# Nanobody swaps against a bacterial N-acetyltransferase

The target, a bacterial N-acetyltransferase: MIQKQSWKDEIRILITDEENLGSVQISIPSYVSDIFGKADALIYALFVDDAHRRCGVAKRLLQLAEQQAKLNGVKIIGLEFNKDESESFVFEWYLNNGYKPFNKESNLLIKKI

The starting nanobody, numbered sequentially: EVQLVESGGGLVQPGGSLRLSCAASGSISSTYIMAWYRQAPGKGRELVAGIFSGGTTFYADSVKGRFTISRDNAKNTLYLQMNSLRPEDTAVYYCAFRSVRSPFSFPDDYWGQGTLVTVSS

Here is the predicted structure of the unmutated complex.
């Protein structure tokens, strides 16, 4: 299910897995638009139920989020990697999905879509 | 219900410093971003600085190197240290928190009522 909300100059998109196993939320543009150029999106919540992690749900939600951002003209999508709230493999998982650090000292990961 | 209260605004000369605080009056779970905005008379509200739940900070170009955002999670308090203040920093400053209480609903946005900062000779 894809839900959209307009708030002032921001479009928010909430994508929920049909079995409620996970969700992803994106913001277009967002607080970090200056970092990503003119047409940026931020993934600010990617959730997958603990019992279903590593079952492809997260990748499908991520791809749907990127597709929705692309449909809204976004060229660069980003997210903050929070090591305190993530298992150790999650950073590499984002890298394997085409994300890279904005710079060497940033937990901000970006992908050109 | 959560209330945000800003403090620390006031009148200061150019080159001076102020420290703004924003205290949340309740428990806020799953806050993913906290930010300061400002609105000068006759202008739109603009982002000043923000901090992600993982600690990554970001700033508007106009304040980089002069302002520092920080937070105290134990006190549910957001801070903005403003140094080398200029007349163009004159505005009402608002704090804003975005919280994701449920991954299956849109976020909750909380705003304070603002604190006035006046930078004048």
């Amino acid at each position: 299910m894809i839900q959209k909300q307009s708030w002032k100059d921001e479009i928010r998109i909430l994508i929920t897995d049909e079995e409620n196993l996970g969700s992803v939320q994106i913001s277009i543009p967002s607080y970090v638009s200056d970092i990503f150029g003119k047409a940026d999106a931020l993934i600010y919540a990617l959730f997958v139920d603990d019992a279903h992690r590593r079952c492809g749900v997260a990748k499908r939600l991520l791809q749907l989020a990127e597709q929705q951002a692309k449909l809204n003209g976004v060229k660069i999508i980003g997210l903050e990697f929070n090591k305190d709230e993530s298992e150790s493999f999650v950073f590499e998982w984002y890298l394997n999905n085409g994300y890279k650090p904005f710079n060497k000292e940033s937990n901000l990961l970006i992908k050109k879509i | 219900e959560v209330q945000l209260v800003e403090s620390g605004g006031g009148l200061v000369q150019p080159g001076g410093s102020l420290r703004l605080s924003c205290a949340a009056s309740g428990s806020i779970s799953s806050t993913y971003i906290m930010a300061w905005y400002r609105q000068a008379p006759g202008k739109g509200r603009e982002l000043v600085a923000g901090i992600f739940s993982g600690g990554t900070t970001f700033y508007a170009d106009s304040v980089k190197g002069r302002f520092t955002i920080s937070r105290d999670n134990a006190k549910n308090t957001l801070y903005l240290q403003m140094n080398s203040l200029r007349p163009e920093d004159t505005a009402v400053y608002y704090c804003a928190f975005r919280s994701v209480r449920s991954p299956f609903s849109f976020p909750d946005d909380y705003w304070g009522q603002g604190t006035l900062v006046t930078v004048s000779s």

All structures and outcomes here are computed predictions, untested by experiment.

## The CDR2 and CDR3 loops

Problem: The binder's Gly55 makes a backbone hydrogen bond to target Glu80. Is predicted binding up, down or flat after swapping glycine 55 to tyrosine?

Solution: Flat, so the starting design remains the parent sequence. Tyr55 loses that bond and only grazes Glu80, while binder Tyr32 gains contact with target Leu42, perhaps compensating.

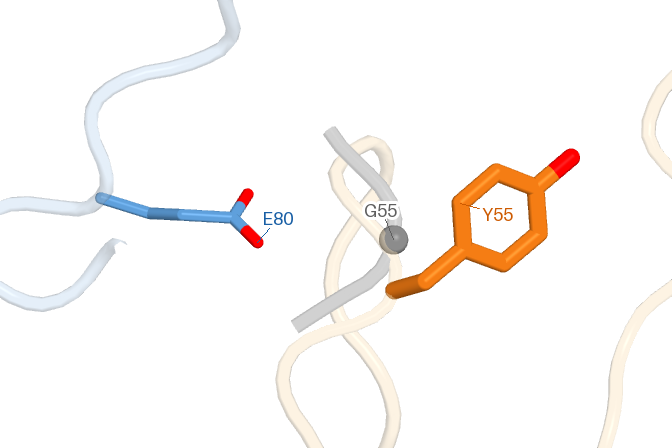
Glycine 55 to tyrosine beside target Glu80, with the old side chain gray, the new one orange and target residues blue. Throughout, dashed lines are the polar contacts of just the one model drawn; the text counts only contacts that most of the models share.

Problem: The binder's Ser102 just brushes target Gln25. How would you characterise the predicted outcome of serine 102 to threonine?

Solution: Unchanged binding, and the swap is dropped. Threonine is equally peripheral, so its extra methyl probably has little to grip.

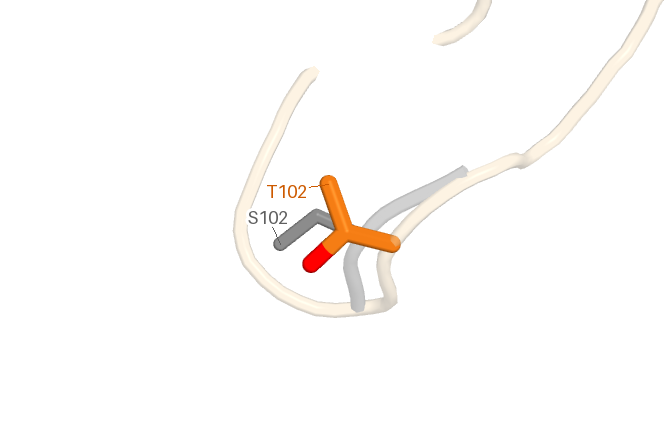
Serine 102 to threonine, with no target residue close enough to draw.

Problem: The binder's Pro107 rests against target Arg12 and Tyr44. Does proline 107 to glutamine disrupt the modelled association?

Solution: No, association is unaffected, and proline stays. Glutamine keeps both contacts and adds a backbone hydrogen bond to target Gln25, which may merely offset the loss of proline's rigidity.

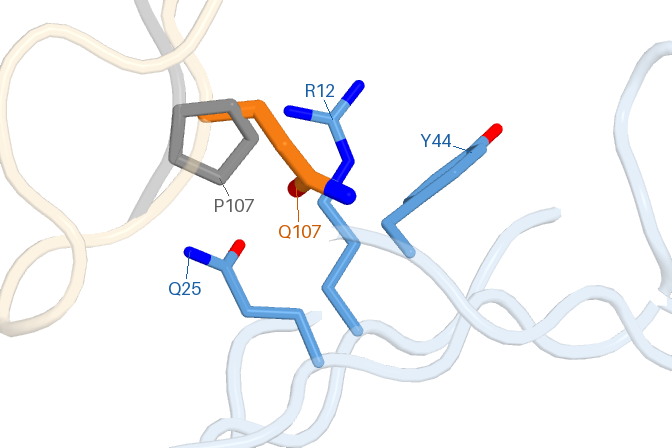
Proline 107 to glutamine near target Arg12, Gln25 and Tyr44.

Problem: The binder's Phe58 lies against target Val32 and Ile35. Is the phenylalanine 58 to methionine mutant predicted to bind more tightly than the parent sequence?

Solution: No, predicted binding is essentially unchanged, and phenylalanine stays. Methionine meets target Ile35 and Phe36, suggesting that this greasy loop accepts either hydrophobic shape.

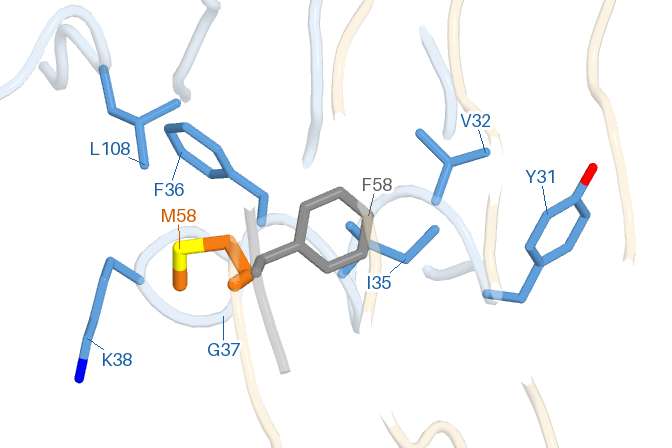
Phenylalanine 58 to methionine near target Val32, Ile35 and Phe36.

Problem: The binder's Phe52 presses on target Leu42 and Glu80. What does phenylalanine 52 to leucine do to predicted affinity?

Solution: Raises it, and this mutant becomes the parent sequence. Leucine keeps both contacts. Binder Thr56 stops packing against Glu80, but binder Ser53 and Gly54 gain backbone hydrogen bonds to target Glu80 and Asn107, respectively. The smaller side chain may let CDR2 settle more snugly.

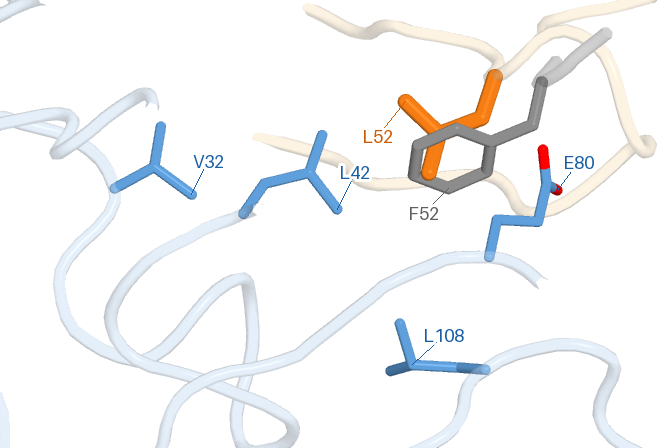
Phenylalanine 52 to leucine near target Val32, Leu42, Glu80 and Leu108.

## CDR3 and CDR1 side chains

Problem: The binder's Phe104 sits against target Thr16, Asn20, Gly22, Ser23 and Phe47. Does phenylalanine 104 to tyrosine send predicted binding up, down or neither?

Solution: Neither, so the parent sequence stands. The ring covers much the same surface, and tyrosine hydrogen-bonds to the backbone of target Asn20. That bond may only repay the cost of taking a hydroxyl out of water.

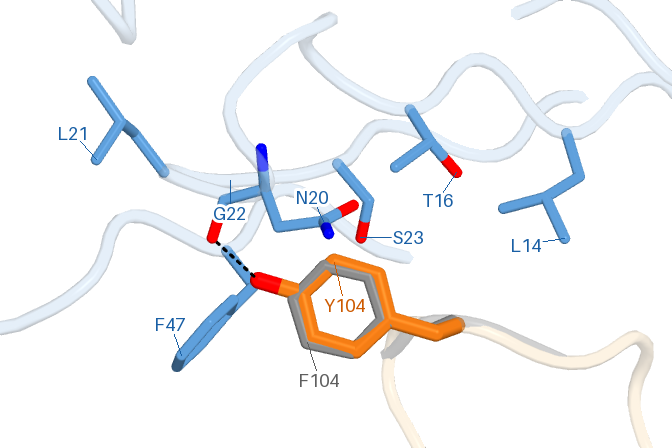
Phenylalanine 104 to tyrosine near target Thr16, Asn20, Ser23 and Phe47.

Problem: The binder's Val100 leans on target Tyr44. What binding outcome is computed for valine 100 to proline?

Solution: Unchanged binding, and valine stays. Proline finds no lasting contact, and the recently gained CDR2 backbone bonds disappear. New packing elsewhere, including binder Arg98 against Tyr44 and binder Tyr32 against target Ala45, may make up the difference.

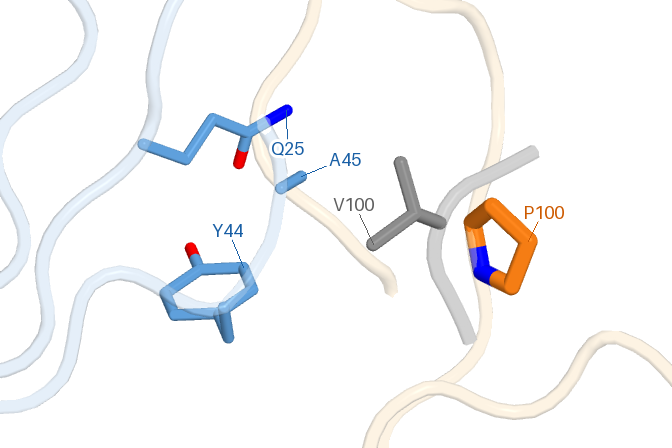
Valine 100 to proline near target Gln25, Tyr44 and Ala45.

Problem: The binder's Phe106 nestles among target Gln3, Lys4, Gln5, Arg12, Ile13 and Leu14. Is phenylalanine 106 to glycine predicted to disrupt association?

Solution: Yes, severely, and the swap is discarded. Glycine keeps only a faint touch on target Leu14. Removing the ring probably leaves a broad patch of the target's strands uncovered, and glycine may also loosen the loop.

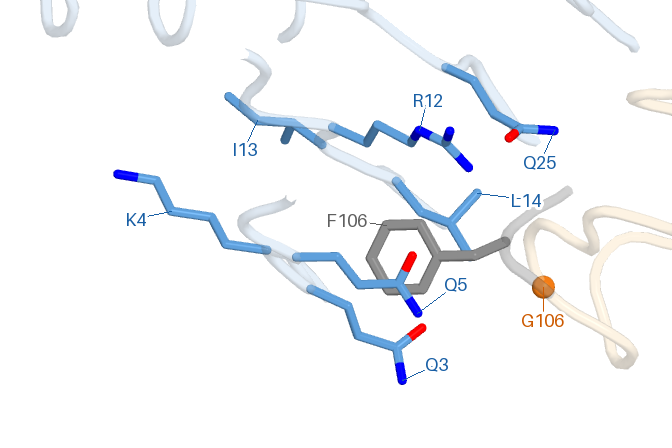
Phenylalanine 106 to glycine near target Gln3, Lys4, Gln5, Arg12, Ile13 and Leu14.

Problem: The binder's Tyr32 contacts target Tyr44. Does the tyrosine 32 to tryptophan mutant bind more tightly than the parent sequence in the prediction?

Solution: No, predicted binding is weaker, so tyrosine stays. Tryptophan reaches target Tyr44 and Ala45, while target Tyr31 trades binder Leu47 for binder Ile33 and Arg98. The bulkier ring may shift the nanobody's seating, though the contacts do not clearly explain the loss.

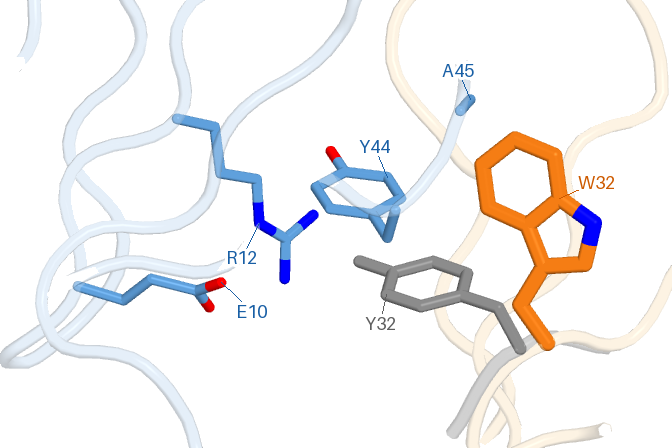
Tyrosine 32 to tryptophan near target Glu10, Arg12, Tyr44 and Ala45.

Problem: Back at the binder's Phe106, which spans target Gln3 to Gln5 and Arg12 to Leu14, what does phenylalanine 106 to alanine do to predicted affinity?

Solution: Reduces it, though less than glycine does, and phenylalanine stays. Alanine scarcely reaches target Leu14 and Gln25. Since alanine is less flexible than glycine yet still loses ground, the missing ring is the likely common cause.

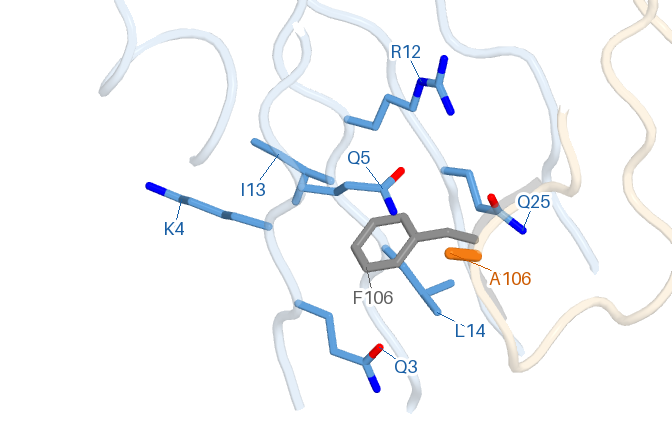
Phenylalanine 106 to alanine near target Gln5, Arg12, Leu14 and Gln25.

Problem: The binder's Ile33 has no consistent target contact in the parent sequence. Up, down or flat: where does predicted binding go after isoleucine 33 to valine?

Solution: Flat, and the swap is not kept. Valine meets target Tyr31, as does binder Arg98, but trimming a marginal hydrophobic residue apparently matters little.

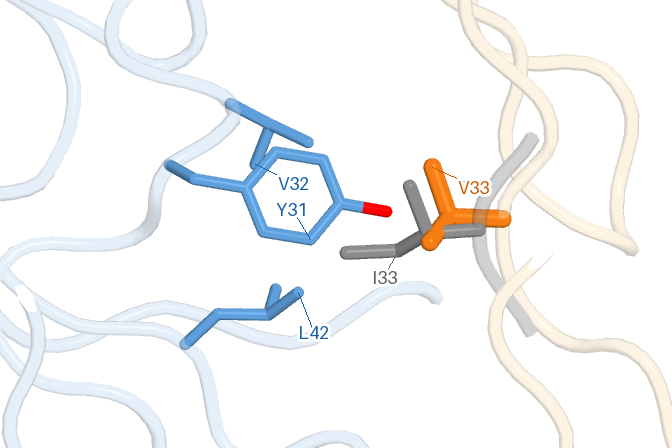
Isoleucine 33 to valine near target Tyr31, Val32 and Leu42.

## Around the target's Glu80 and Glu10

Problem: The binder's Gly54 makes backbone hydrogen bonds to target Glu80 and Asn107. How would you describe the modelled outcome of glycine 54 to tyrosine?

Solution: Unchanged binding, so glycine stays. Tyrosine preserves those bonds, lies along target Glu80, Phe81, Asn82, Glu85 and Asn107, and hydrogen-bonds to Glu85. There is evidently room, but covering such a polar surface may earn little.

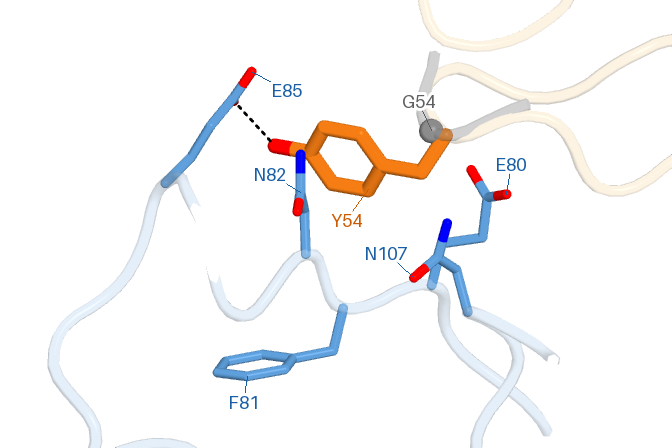
Glycine 54 to tyrosine near target Glu80, Phe81, Asn82, Glu85 and Asn107.

Problem: The binder's Ser53 has a backbone hydrogen bond with target Glu80. Does serine 53 to threonine disrupt the computed association?

Solution: No, association is unaffected, and serine stays. Threonine keeps the same bond, which probably depends little on the side chain.

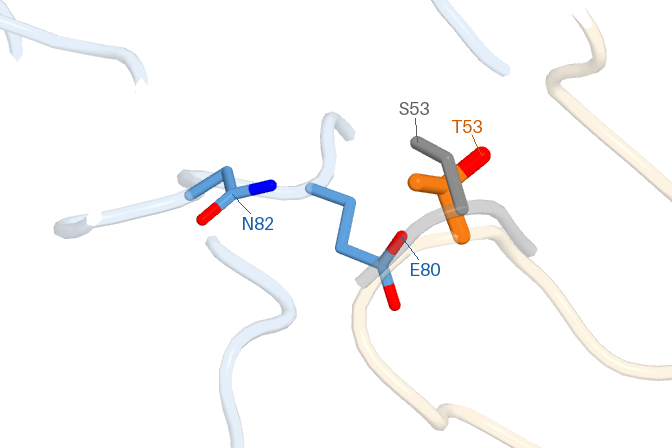
Serine 53 to threonine near target Glu80 and Asn82.

Problem: Starting again from binder Ser53 and its backbone bond to target Glu80, is the serine 53 to asparagine mutant expected to bind more tightly than the parent sequence?

Solution: No, predicted binding is about the same, and serine again stays. Asparagine retains the bond and adds another to target Glu85, a partner that water may satisfy equally well.

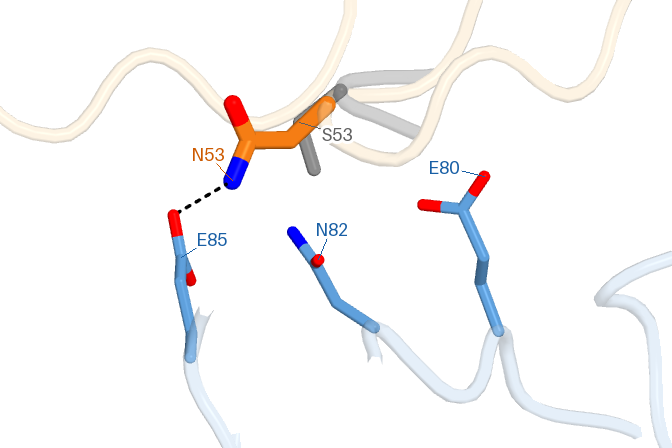
Serine 53 to asparagine near target Glu80, Asn82 and Glu85.

Problem: The binder's Arg98 forms a salt bridge with target Glu10 and lies close to the target's positive Arg12. What does arginine 98 to phenylalanine do to predicted affinity?

Solution: Raises it, and this mutant is the new parent sequence. Phenylalanine only skims Glu10 and Arg12, so new packing is an unlikely explanation. Relief of the repulsion between the arginines probably outweighs the lost salt bridge.

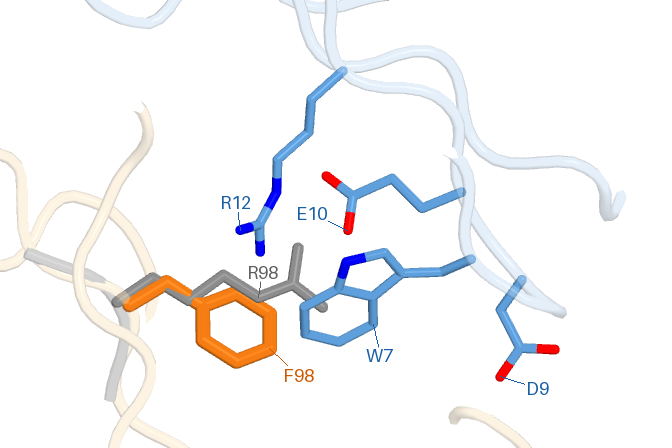
Arginine 98 to phenylalanine near target Trp7, Asp9, Glu10 and Arg12.

Problem: The binder's Gly54 still bonds through its backbone to target Glu80 and Asn107. Is predicted binding up, down or flat after glycine 54 to isoleucine?

Solution: Down, and glycine is retained. Isoleucine packs against target Glu80, Asn82 and Asn107 but loses the backbone bond to Asn107, and binder Val100 leaves target Ala45. Tyrosine is tolerated here, so size alone is unlikely to be the cause. Isoleucine's branching near the backbone may strain the loop, and its side chain offers polar neighbours no hydrogen bond.

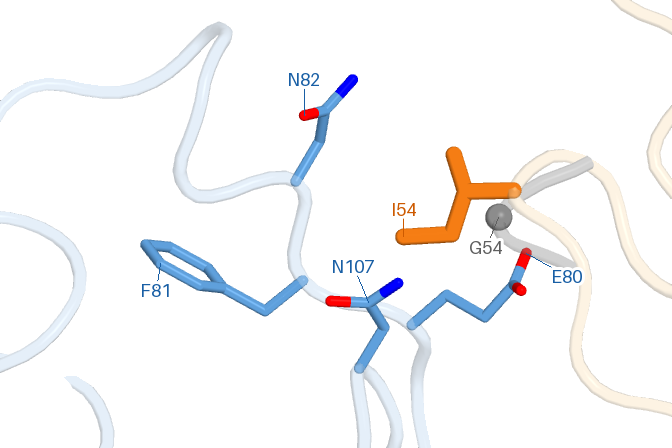
Glycine 54 to isoleucine near target Glu80, Phe81, Asn82 and Asn107.

## The whole interface

The best design carries phenylalanine 52 to leucine and arginine 98 to phenylalanine: EVQLVESGGGLVQPGGSLRLSCAASGSISSTYIMAWYRQAPGKGRELVAGILSGGTTFYADSVKGRFTISRDNAKNTLYLQMNSLRPEDTAVYYCAFFSVRSPFSFPDDYWGQGTLVTVSS

It is predicted to bind far better than the starting nanobody, with moderate confidence in the modelled interface.

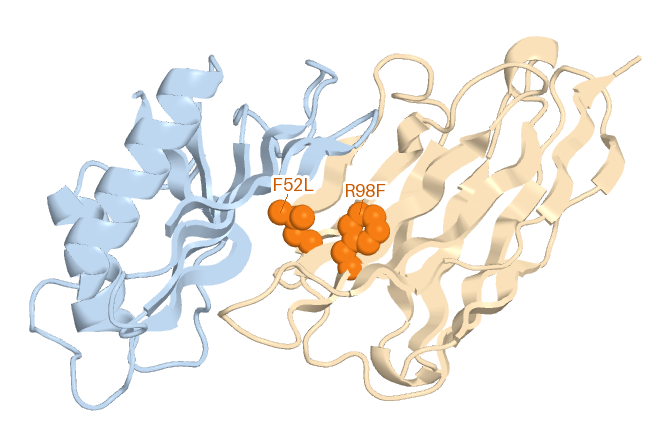
The final complex, with the target pale blue, the binder pale orange and the side chains that differ from the start as orange spheres.

The predictions favor a large ring at binder position 106, spanning the target's strands around Gln5 and Leu14, and either phenylalanine or tyrosine at 104, beside target Phe47. Near target Arg12 they favor uncharged phenylalanine over arginine at 98, while binder Asp109 supplies a salt bridge, an untested contact.

In CDR2, they favor leucine over phenylalanine at 52, with binder residues 53 to 56 holding target Glu80 through backbone bonds. A hydrophobic residue at 58 suits target Ile35, and tyrosine at 32 suits target Tyr44.

The swaps to avoid, by these predictions, are tiny residues at 106, tryptophan at 32 and isoleucine at 54. Extra hydrogen bonds from positions 53, 54, 104 and 107 bring no clear predicted gain.